Designing a minibinder for Moellerella wisconsensis FlgN

The target is a FlgN family flagellar biosynthesis protein from Moellerella wisconsensis. The site is a long, mostly helical surface mixing nonpolar patches with polar side chains, and a 65-residue minibinder lays its second helix along it. All structures and outcomes here are computed predictions, untested at the bench.

Target sequence: MNNDFLSFHQSLTEDLGQLEAVLLQENTLLSQAHLTPSSLQSIAEKKRRLIETIQYRLKQAQLIPTDSSSKETIIKQQLQNKLTRLQTTNHHNGLLLEARMMLNQYKLDFLAPHYLPEYYGEQGYTQPLIHKRYESKV

Starting binder: MKSAIEKLQEAFEKALNEVAEEAADEDDDDDDDDGAKFKRYVRSQKRSDIILLYLVELYRLLIKN

Modelled complex:
Amino acid sequence: MNNDFLSFHQSLTEDLGQLEAVLLQENTLLSQAHLTPSSLQSIAEKKRRLIETIQYRLKQAQLIPTDSSSKETIIKQQLQNKLTRLQTTNHHNGLLLEARMMLNQYKLDFLAPHYLPEYYGEQGYTQPLIHKRYESKV
Amino acid sequence: MKSAIEKLQEAFEKALNEVAEEAADEDDDDDDDDGAKFKRYVRSQKRSDIILLYLVELYRLLIKN
């Protein structure tokens, strides 16, 4: 196994682990009853920096001579699988964000003022739900 | 001729430019309130979705050798 590849593998594995932790934190923030924009922005900044570092490492990996040893092949497959799972997790966080934005707009359209606890004395029935999504096509 | 990696890089840059153009059209660059922070987060999430997909495809090409 190539020593340059071992160094790359160790560094990338560490960064992928940190990215995984950040993605789990993001998922937690998006799952809370209310969104905290400053916390989401802080997590997004950490995620951006990690992704930039990972991109740099993959660019440098183009310069590492290929070795077809069984161990390198297995490690490459494991790294590919990990990266794919993290991409899928990040995409899922994006879908959760879209769902939260749609739900938030739904609440505002349905309940004109947003003081639900003090509003319980009256049934705020006005209109059917108005759904406005990202894909507004004719 | 362009390699597969170069073609992937070009597609990636095009996708990121489209997200940046959408941000300019919104014309909302104020850092002071939660609404502006949230809009910035939404853009960051769209960018990360594009970038991570690019990195998955880049590494797939790298390990094919």

Each variant changes binder residues in the parent sequence, meaning the best design so far.

Problem: What does K37→H/L52→K/N65→T do?

Solution: It is expected to hurt badly. In the parent, K37 meets target P37, S38 and Q41, L52 sits against target I51, Q87 and N90, and N65 grazes target T66. The variant cannot be placed reliably. Burying a charge at 52 is a plausible cause, though unproven.

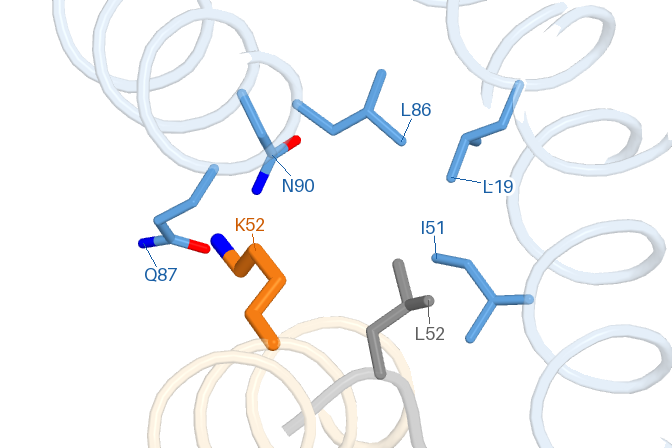
L52→K, with the old side chain gray, the new one orange, and target residues including I51, Q87 and N90 blue. Throughout, dashed lines are the polar contacts of just the one model drawn; the text counts only contacts that most of the models share.

Problem: How does R40→M/S44→N/L62→N fare?

Solution: It is a poorer predicted binder. Positions 40 and 44 lose faint contacts with target Q41 and A44, while asparagine at 62 only brushes target Q62, where leucine rests firmly. These small losses may add up.

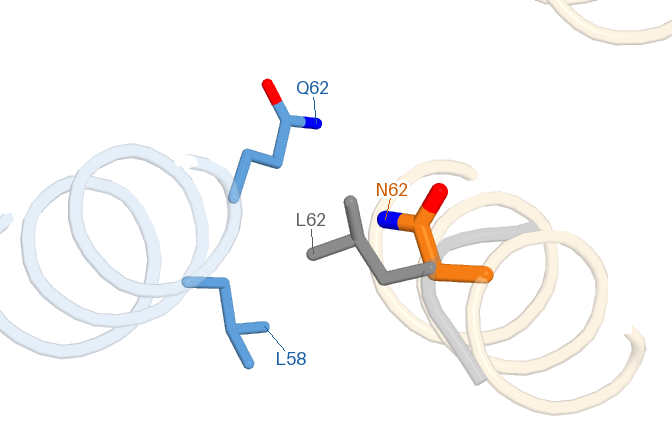
L62→N beside target L58 and Q62.

Problem: What about L53→K/Y59→P?

Solution: The pair is predicted to be deleterious. K53 gains contact with target Q87, but P59 reaches only target L83, abandoning tyrosine's pocket of F8, L58, L79 and Q80. Proline also lacks the backbone hydrogen that stabilizes a helix, making it the likelier culprit.

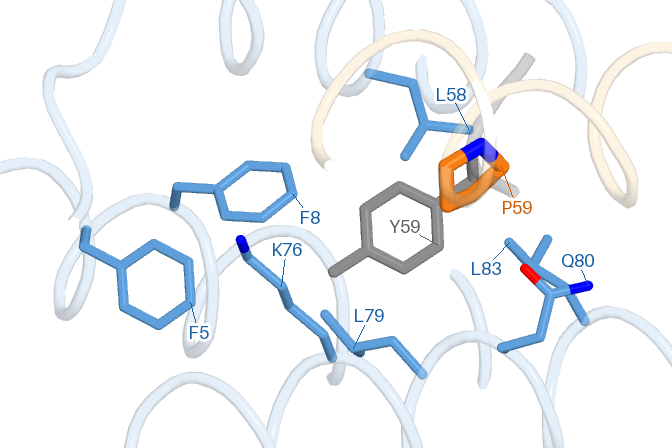
Y59→P among target F8, L58, L79, Q80 and L83.

Problem: How does Q45→M/L53→K compare?

Solution: It is a better predicted binder and becomes the parent sequence. Methionine gives up glutamine's hydrogen bonds to target K47 and the N90 backbone, lying against N93 as well as G94 and L97. K53 leans on target Q87, which leucine hardly reaches, and binder S48 gains a hydrogen bond to target K47. Either change could be responsible.

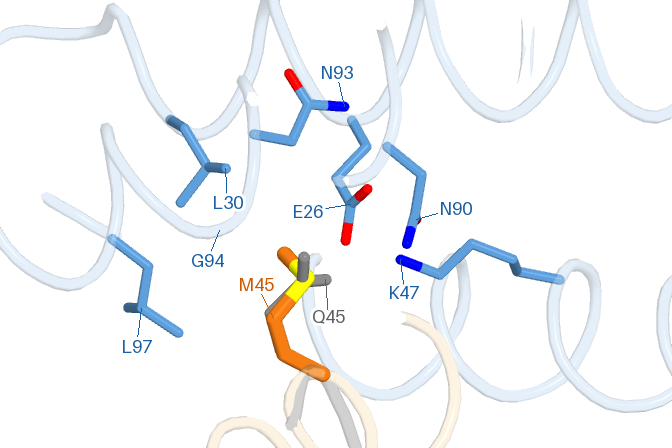
Q45→M near target K47, N90, N93, G94 and L97.

Problem: What follows from F12→W/Y41→A/Y59→H?

Solution: These changes are expected to hurt. W12, on the first helix, gains contact with target Q55, and H59 hydrogen bonds to target Q80 but leaves F8. Alanine at 41 keeps only target L40, losing tyrosine's hydrogen bond to E26 and its contact with L30, A44 and L97. Removing that ring probably outweighs the gains.

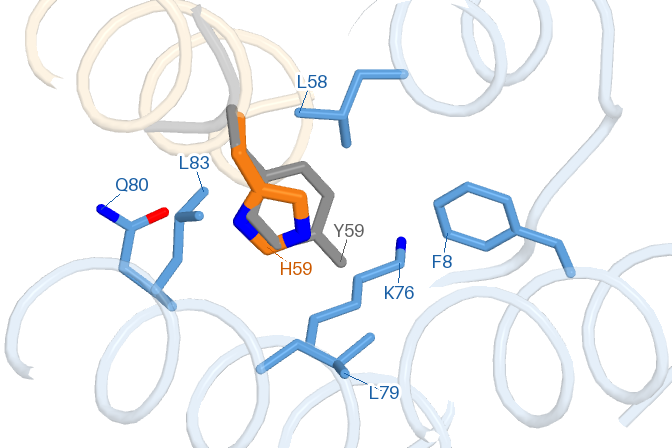
Y59→H among target F8, L58, K76, L79 and Q80.

Problem: Does R40→N/M45→D/R60→H make a difference?

Solution: It gives a poorer predicted binder. D45 forms a salt bridge with target K47 but sits near the negative E26 and leaves N93 and G94, so repulsion and lost packing may cancel the benefit. N40 loses a faint contact, while H60 retains the backbone hydrogen bond to target Q80.

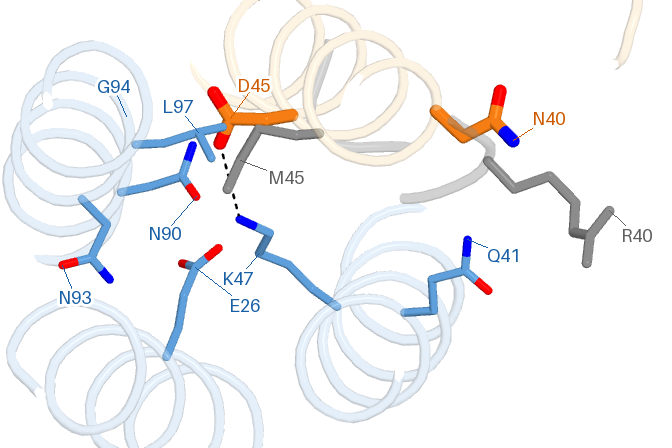
M45→D and R40→N with target E26, Q41, K47 and L97.

Problem: What happens with L55→E/V56→P/R60→Y?

Solution: The variant is predicted to be strongly deleterious, and no dependable binding arrangement emerges. In the parent, L55 covers target Q55 and L58, V56 covers target L83 and Q87, and R60's backbone bonds to target Q80. A charge beside a helix-breaking proline plausibly disrupts this stretch.

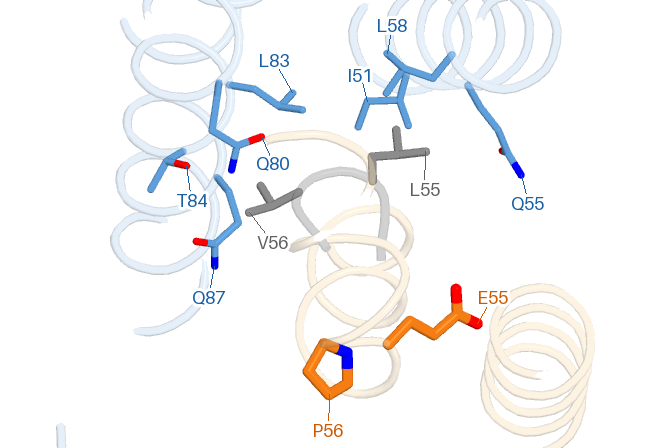
L55→E and V56→P laid onto the parent's pose, near target Q55, L58, L83 and Q87.

Problem: And R40→A/Y41→F/L62→N?

Solution: This is a much poorer predicted binder, and it docks differently. F41 lands among target L19, I51, L86, Q87 and N90, while A40 and N62 make no lasting contact. Tyrosine's bond to target E26 may help position the helix, but the accompanying changes leave that uncertain.

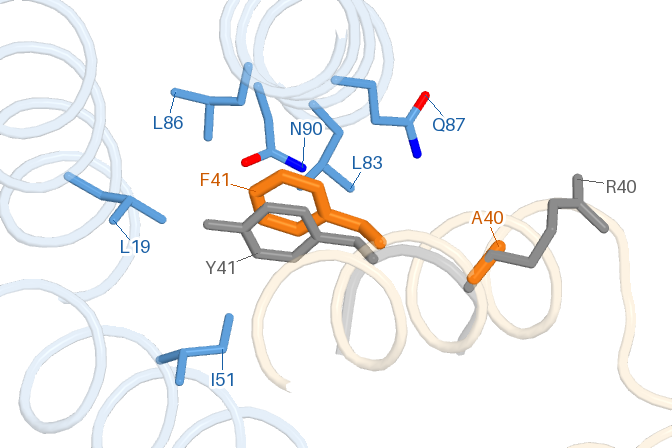
Y41→F and R40→A, with the old binder laid onto the new pose, near target L19, I51, L86 and N90.

Problem: What does D34→E/I51→T/L62→I bring?

Solution: It is expected to help, and all three changes enter the parent sequence. E34 only skims target P37 and S38, whereas aspartate rests on P37. T51 still meets target I51, and I62 still meets target Q62. These contacts do not explain the gain.

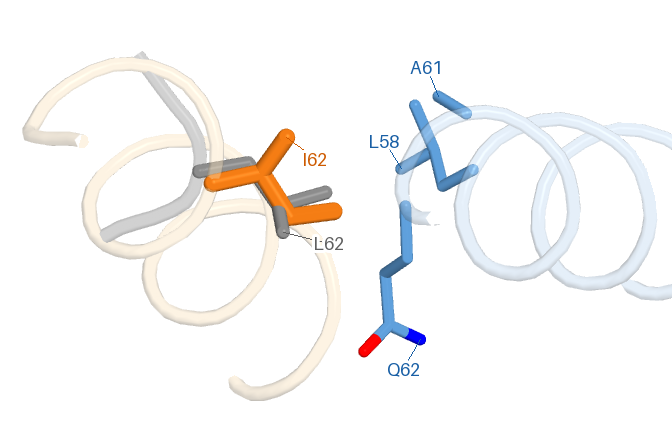
L62→I beside target L58, A61 and Q62.

Problem: How does E22→Y/K46→W/I50→D turn out?

Solution: The combination is expected to hurt. None of these positions steadily touches the target in the parent. Afterwards W46 reaches target I130 and the binder shifts, suggesting that residues outside the interface can influence docking.

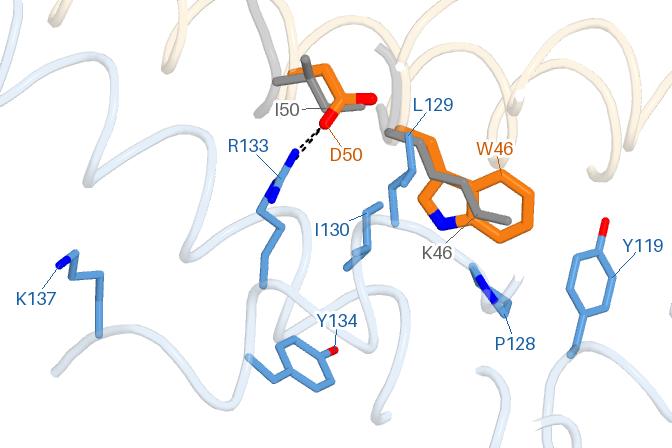
K46→W and I50→D with target residues including L129, I130 and Y134.

Problem: What is the effect of G35→E/M45→Q?

Solution: It is predicted to be neutral, so the parent stays. Position 35 remains clear of the target. Q45 recovers its hydrogen bonds to target K47 and the N90 backbone, while binder S48 loses its bond to K47, perhaps an even trade.

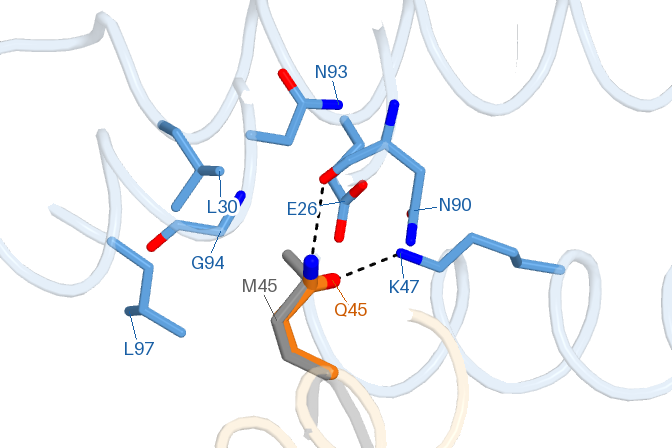
M45→Q near target K47, N90, G94 and L97.

Problem: What about M45→Q/Y59→L?

Solution: Predicted binding is about the same. Q45 makes the same trade, and L59 exchanges target F8 for L83 while keeping L58, L79 and Q80. The pocket apparently accepts leucine, and methionine at 45 looks dispensable.

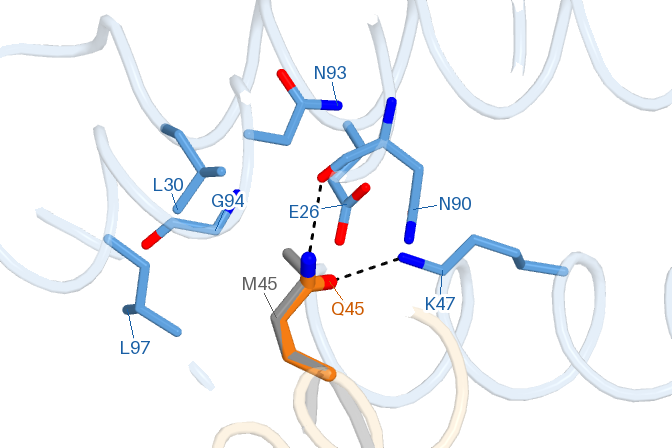
M45→Q with target K47, N90, N93 and L97.

Problem: Does E18→K/F38→W alter the picture?

Solution: It is expected neither to help nor to hurt. Position 18 stays away from the target. Tryptophan keeps phenylalanine's contacts with target L35, P37, L97 and M101 and adds T36 and L40, so the smaller ring may already cover enough.

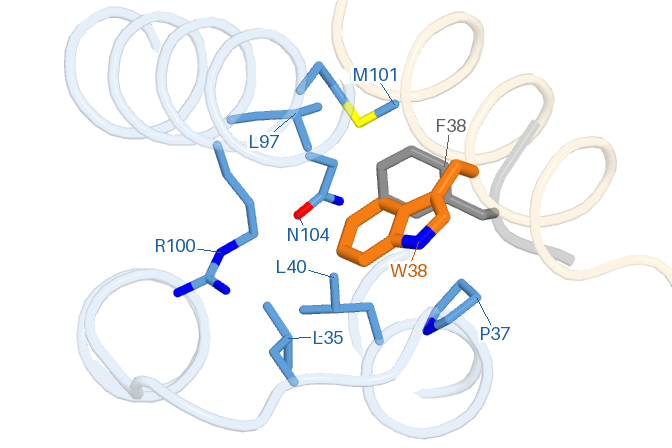
F38→W among target L35, P37, L40, L97 and M101.

Problem: How does G35→E/F38→W/I63→F do?

Solution: The prediction is neutral. E35 makes no steady contact, and W38 spreads as before. F63 keeps isoleucine's contact with target K76 and trades Q80 for F5, F8, A61 and T66. The binder shifts and its Y59 loses target F8, possibly offsetting the new packing.

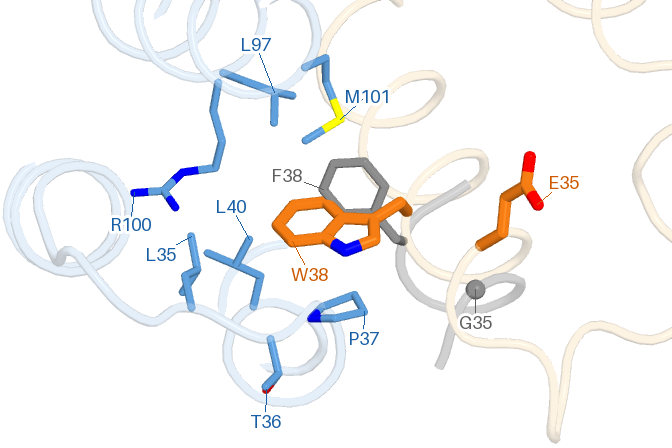
F38→W and G35→E near target L35, T36, P37 and M101.

Problem: What comes of K46→Y/Y59→I?

Solution: A far poorer predicted binder results. Y46 newly grazes target M101, and I59 trades target F8 and Q80 for L12, L16 and L83. The binder moves, losing hydrogen bonds from S48 to target N90 and from D49 to target H91. Since leucine seems acceptable at 59, isoleucine's branching near the backbone may fit poorly, although a ring at 46 could also contribute.

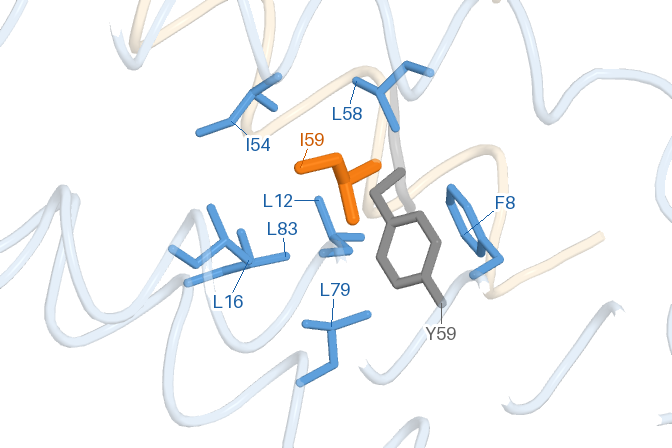
Y59→I among target F8, L12, L16, L58, L79 and L83.

Problem: Where does F38→W/D49→E/I63→F land?

Solution: It is predicted to be neutral. W38 extends to target R100 and Y106, E49 preserves the hydrogen bond to target H91, and F63 reaches target F5 and F8. The binder shifts and S48 loses its bonds to target K47 and N90, which may balance the additions.

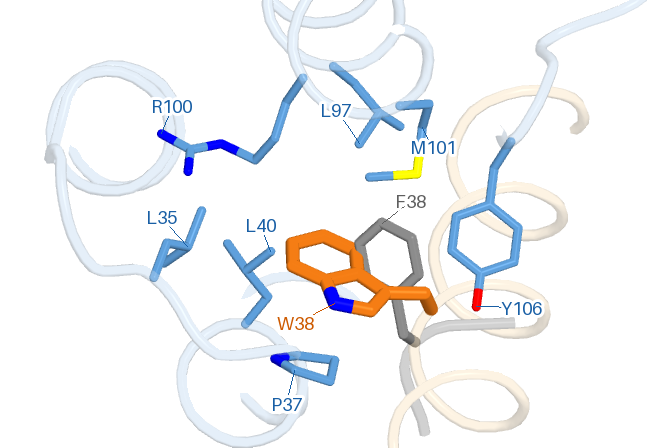
F38→W near target L35, L97, R100, M101 and Y106.

Problem: What does R60→S/I63→F do?

Solution: Expected binding holds level. S60 loses the backbone hydrogen bond to target Q80. F63 again takes up target F8 as binder Y59 lets it go, suggesting that the rings compete for one surface.

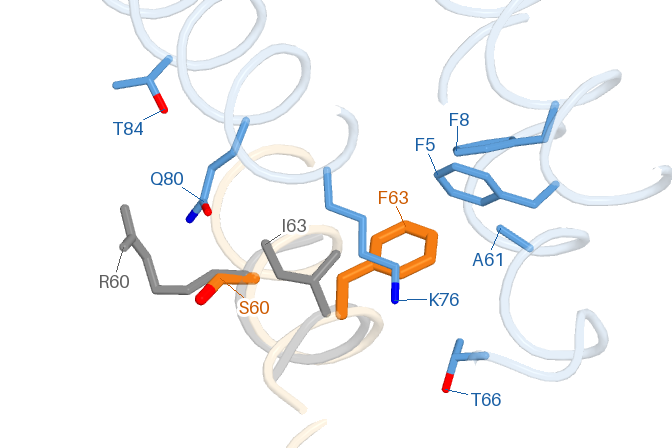
I63→F and R60→S with target F5, F8, A61, K76 and Q80.

Problem: How does V42→M/S48→Y/K53→I compare?

Solution: It is predicted to be deleterious. M42 adds target L97 and E98 to valine's contact with M101. Y48 lies against target K47, R48 and I51 and bonds to the A44 backbone, but forfeits serine's hydrogen bonds to K47 and N90. I53 keeps target Q87 but loses the bond lysine makes to H91 in the parent. Added bulk seems a poor substitute for these polar links.

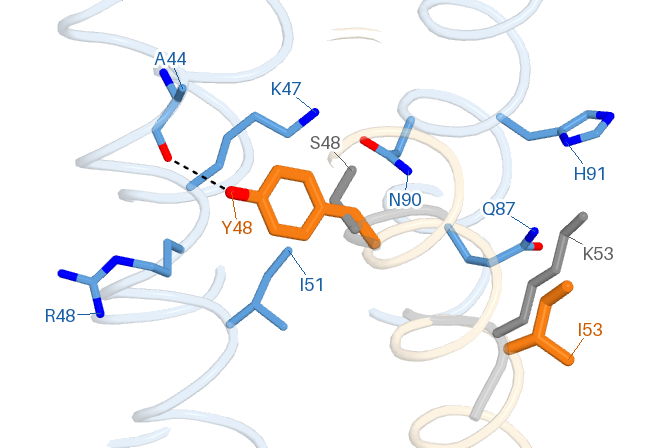
S48→Y and K53→I near target A44, K47, Q87, N90 and H91.

Problem: What happens with E18→K/K37→Q/Y59→L?

Solution: The variant is a comparable predicted binder, and the parent is kept. K18 stays off the interface, Q37 loosens lysine's contact with target Q41, and L59 again swaps target F8 for L83, apparently filling the pocket adequately.

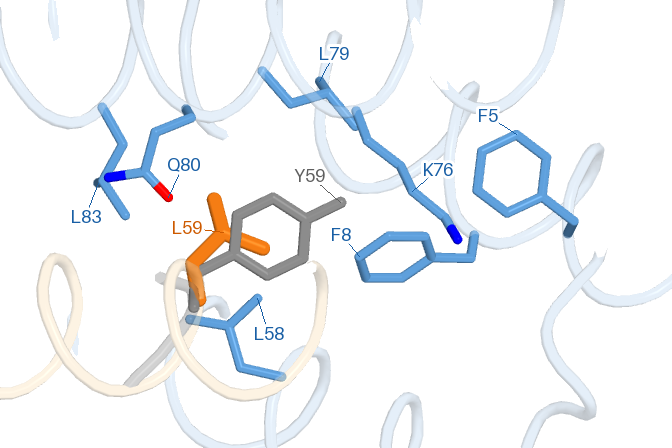
Y59→L among target F8, L58, L79, Q80 and L83.

The best design carries D34→E/Q45→M/I51→T/L53→K/L62→I. It is a better predicted binder than the start, with a confidently modelled interface.

Final binder: MKSAIEKLQEAFEKALNEVAEEAADEDDDDDDDEGAKFKRYVRSMKRSDITLKYLVELYRLIIKN

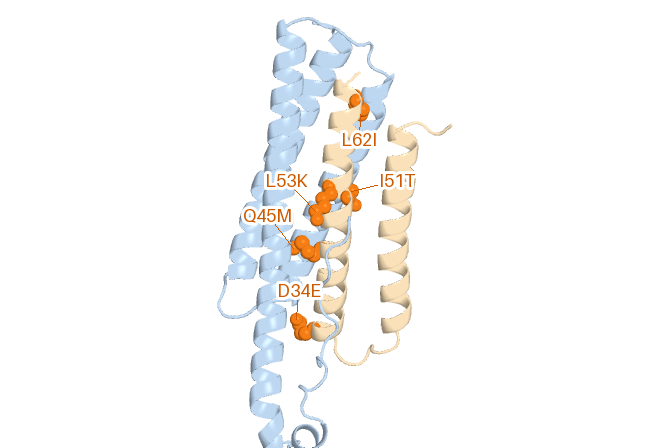
The final complex, with the target pale blue, the binder pale orange and side chains that differ from the start as orange spheres.

For this target, the predictions favor an unbroken helix with nonpolar anchors at both ends. At one end, phenylalanine or tryptophan at binder position 38 covers the patch around target P37 and M101, and Y41 combines packing with a hydrogen bond to target E26. At the other, tyrosine or leucine at 59 fills the pocket by target L58 and L79, with isoleucines at 62 and 63 alongside. Between them, the favored binder keeps L52, L55 and V56 nonpolar, has methionine or glutamine at 45, and offers S48, D49 and K53 to target K47, N90 and H91.

Because changes come in groups, the cautions are inferences. The predictions argue against proline in the binding helix, charge at 52 or 55, aspartate at 45, isoleucine at 59, replacing Y41, and large rings at 46 or 48. Bigger side chains at 38 and 63 touch more of the target without improving predicted binding.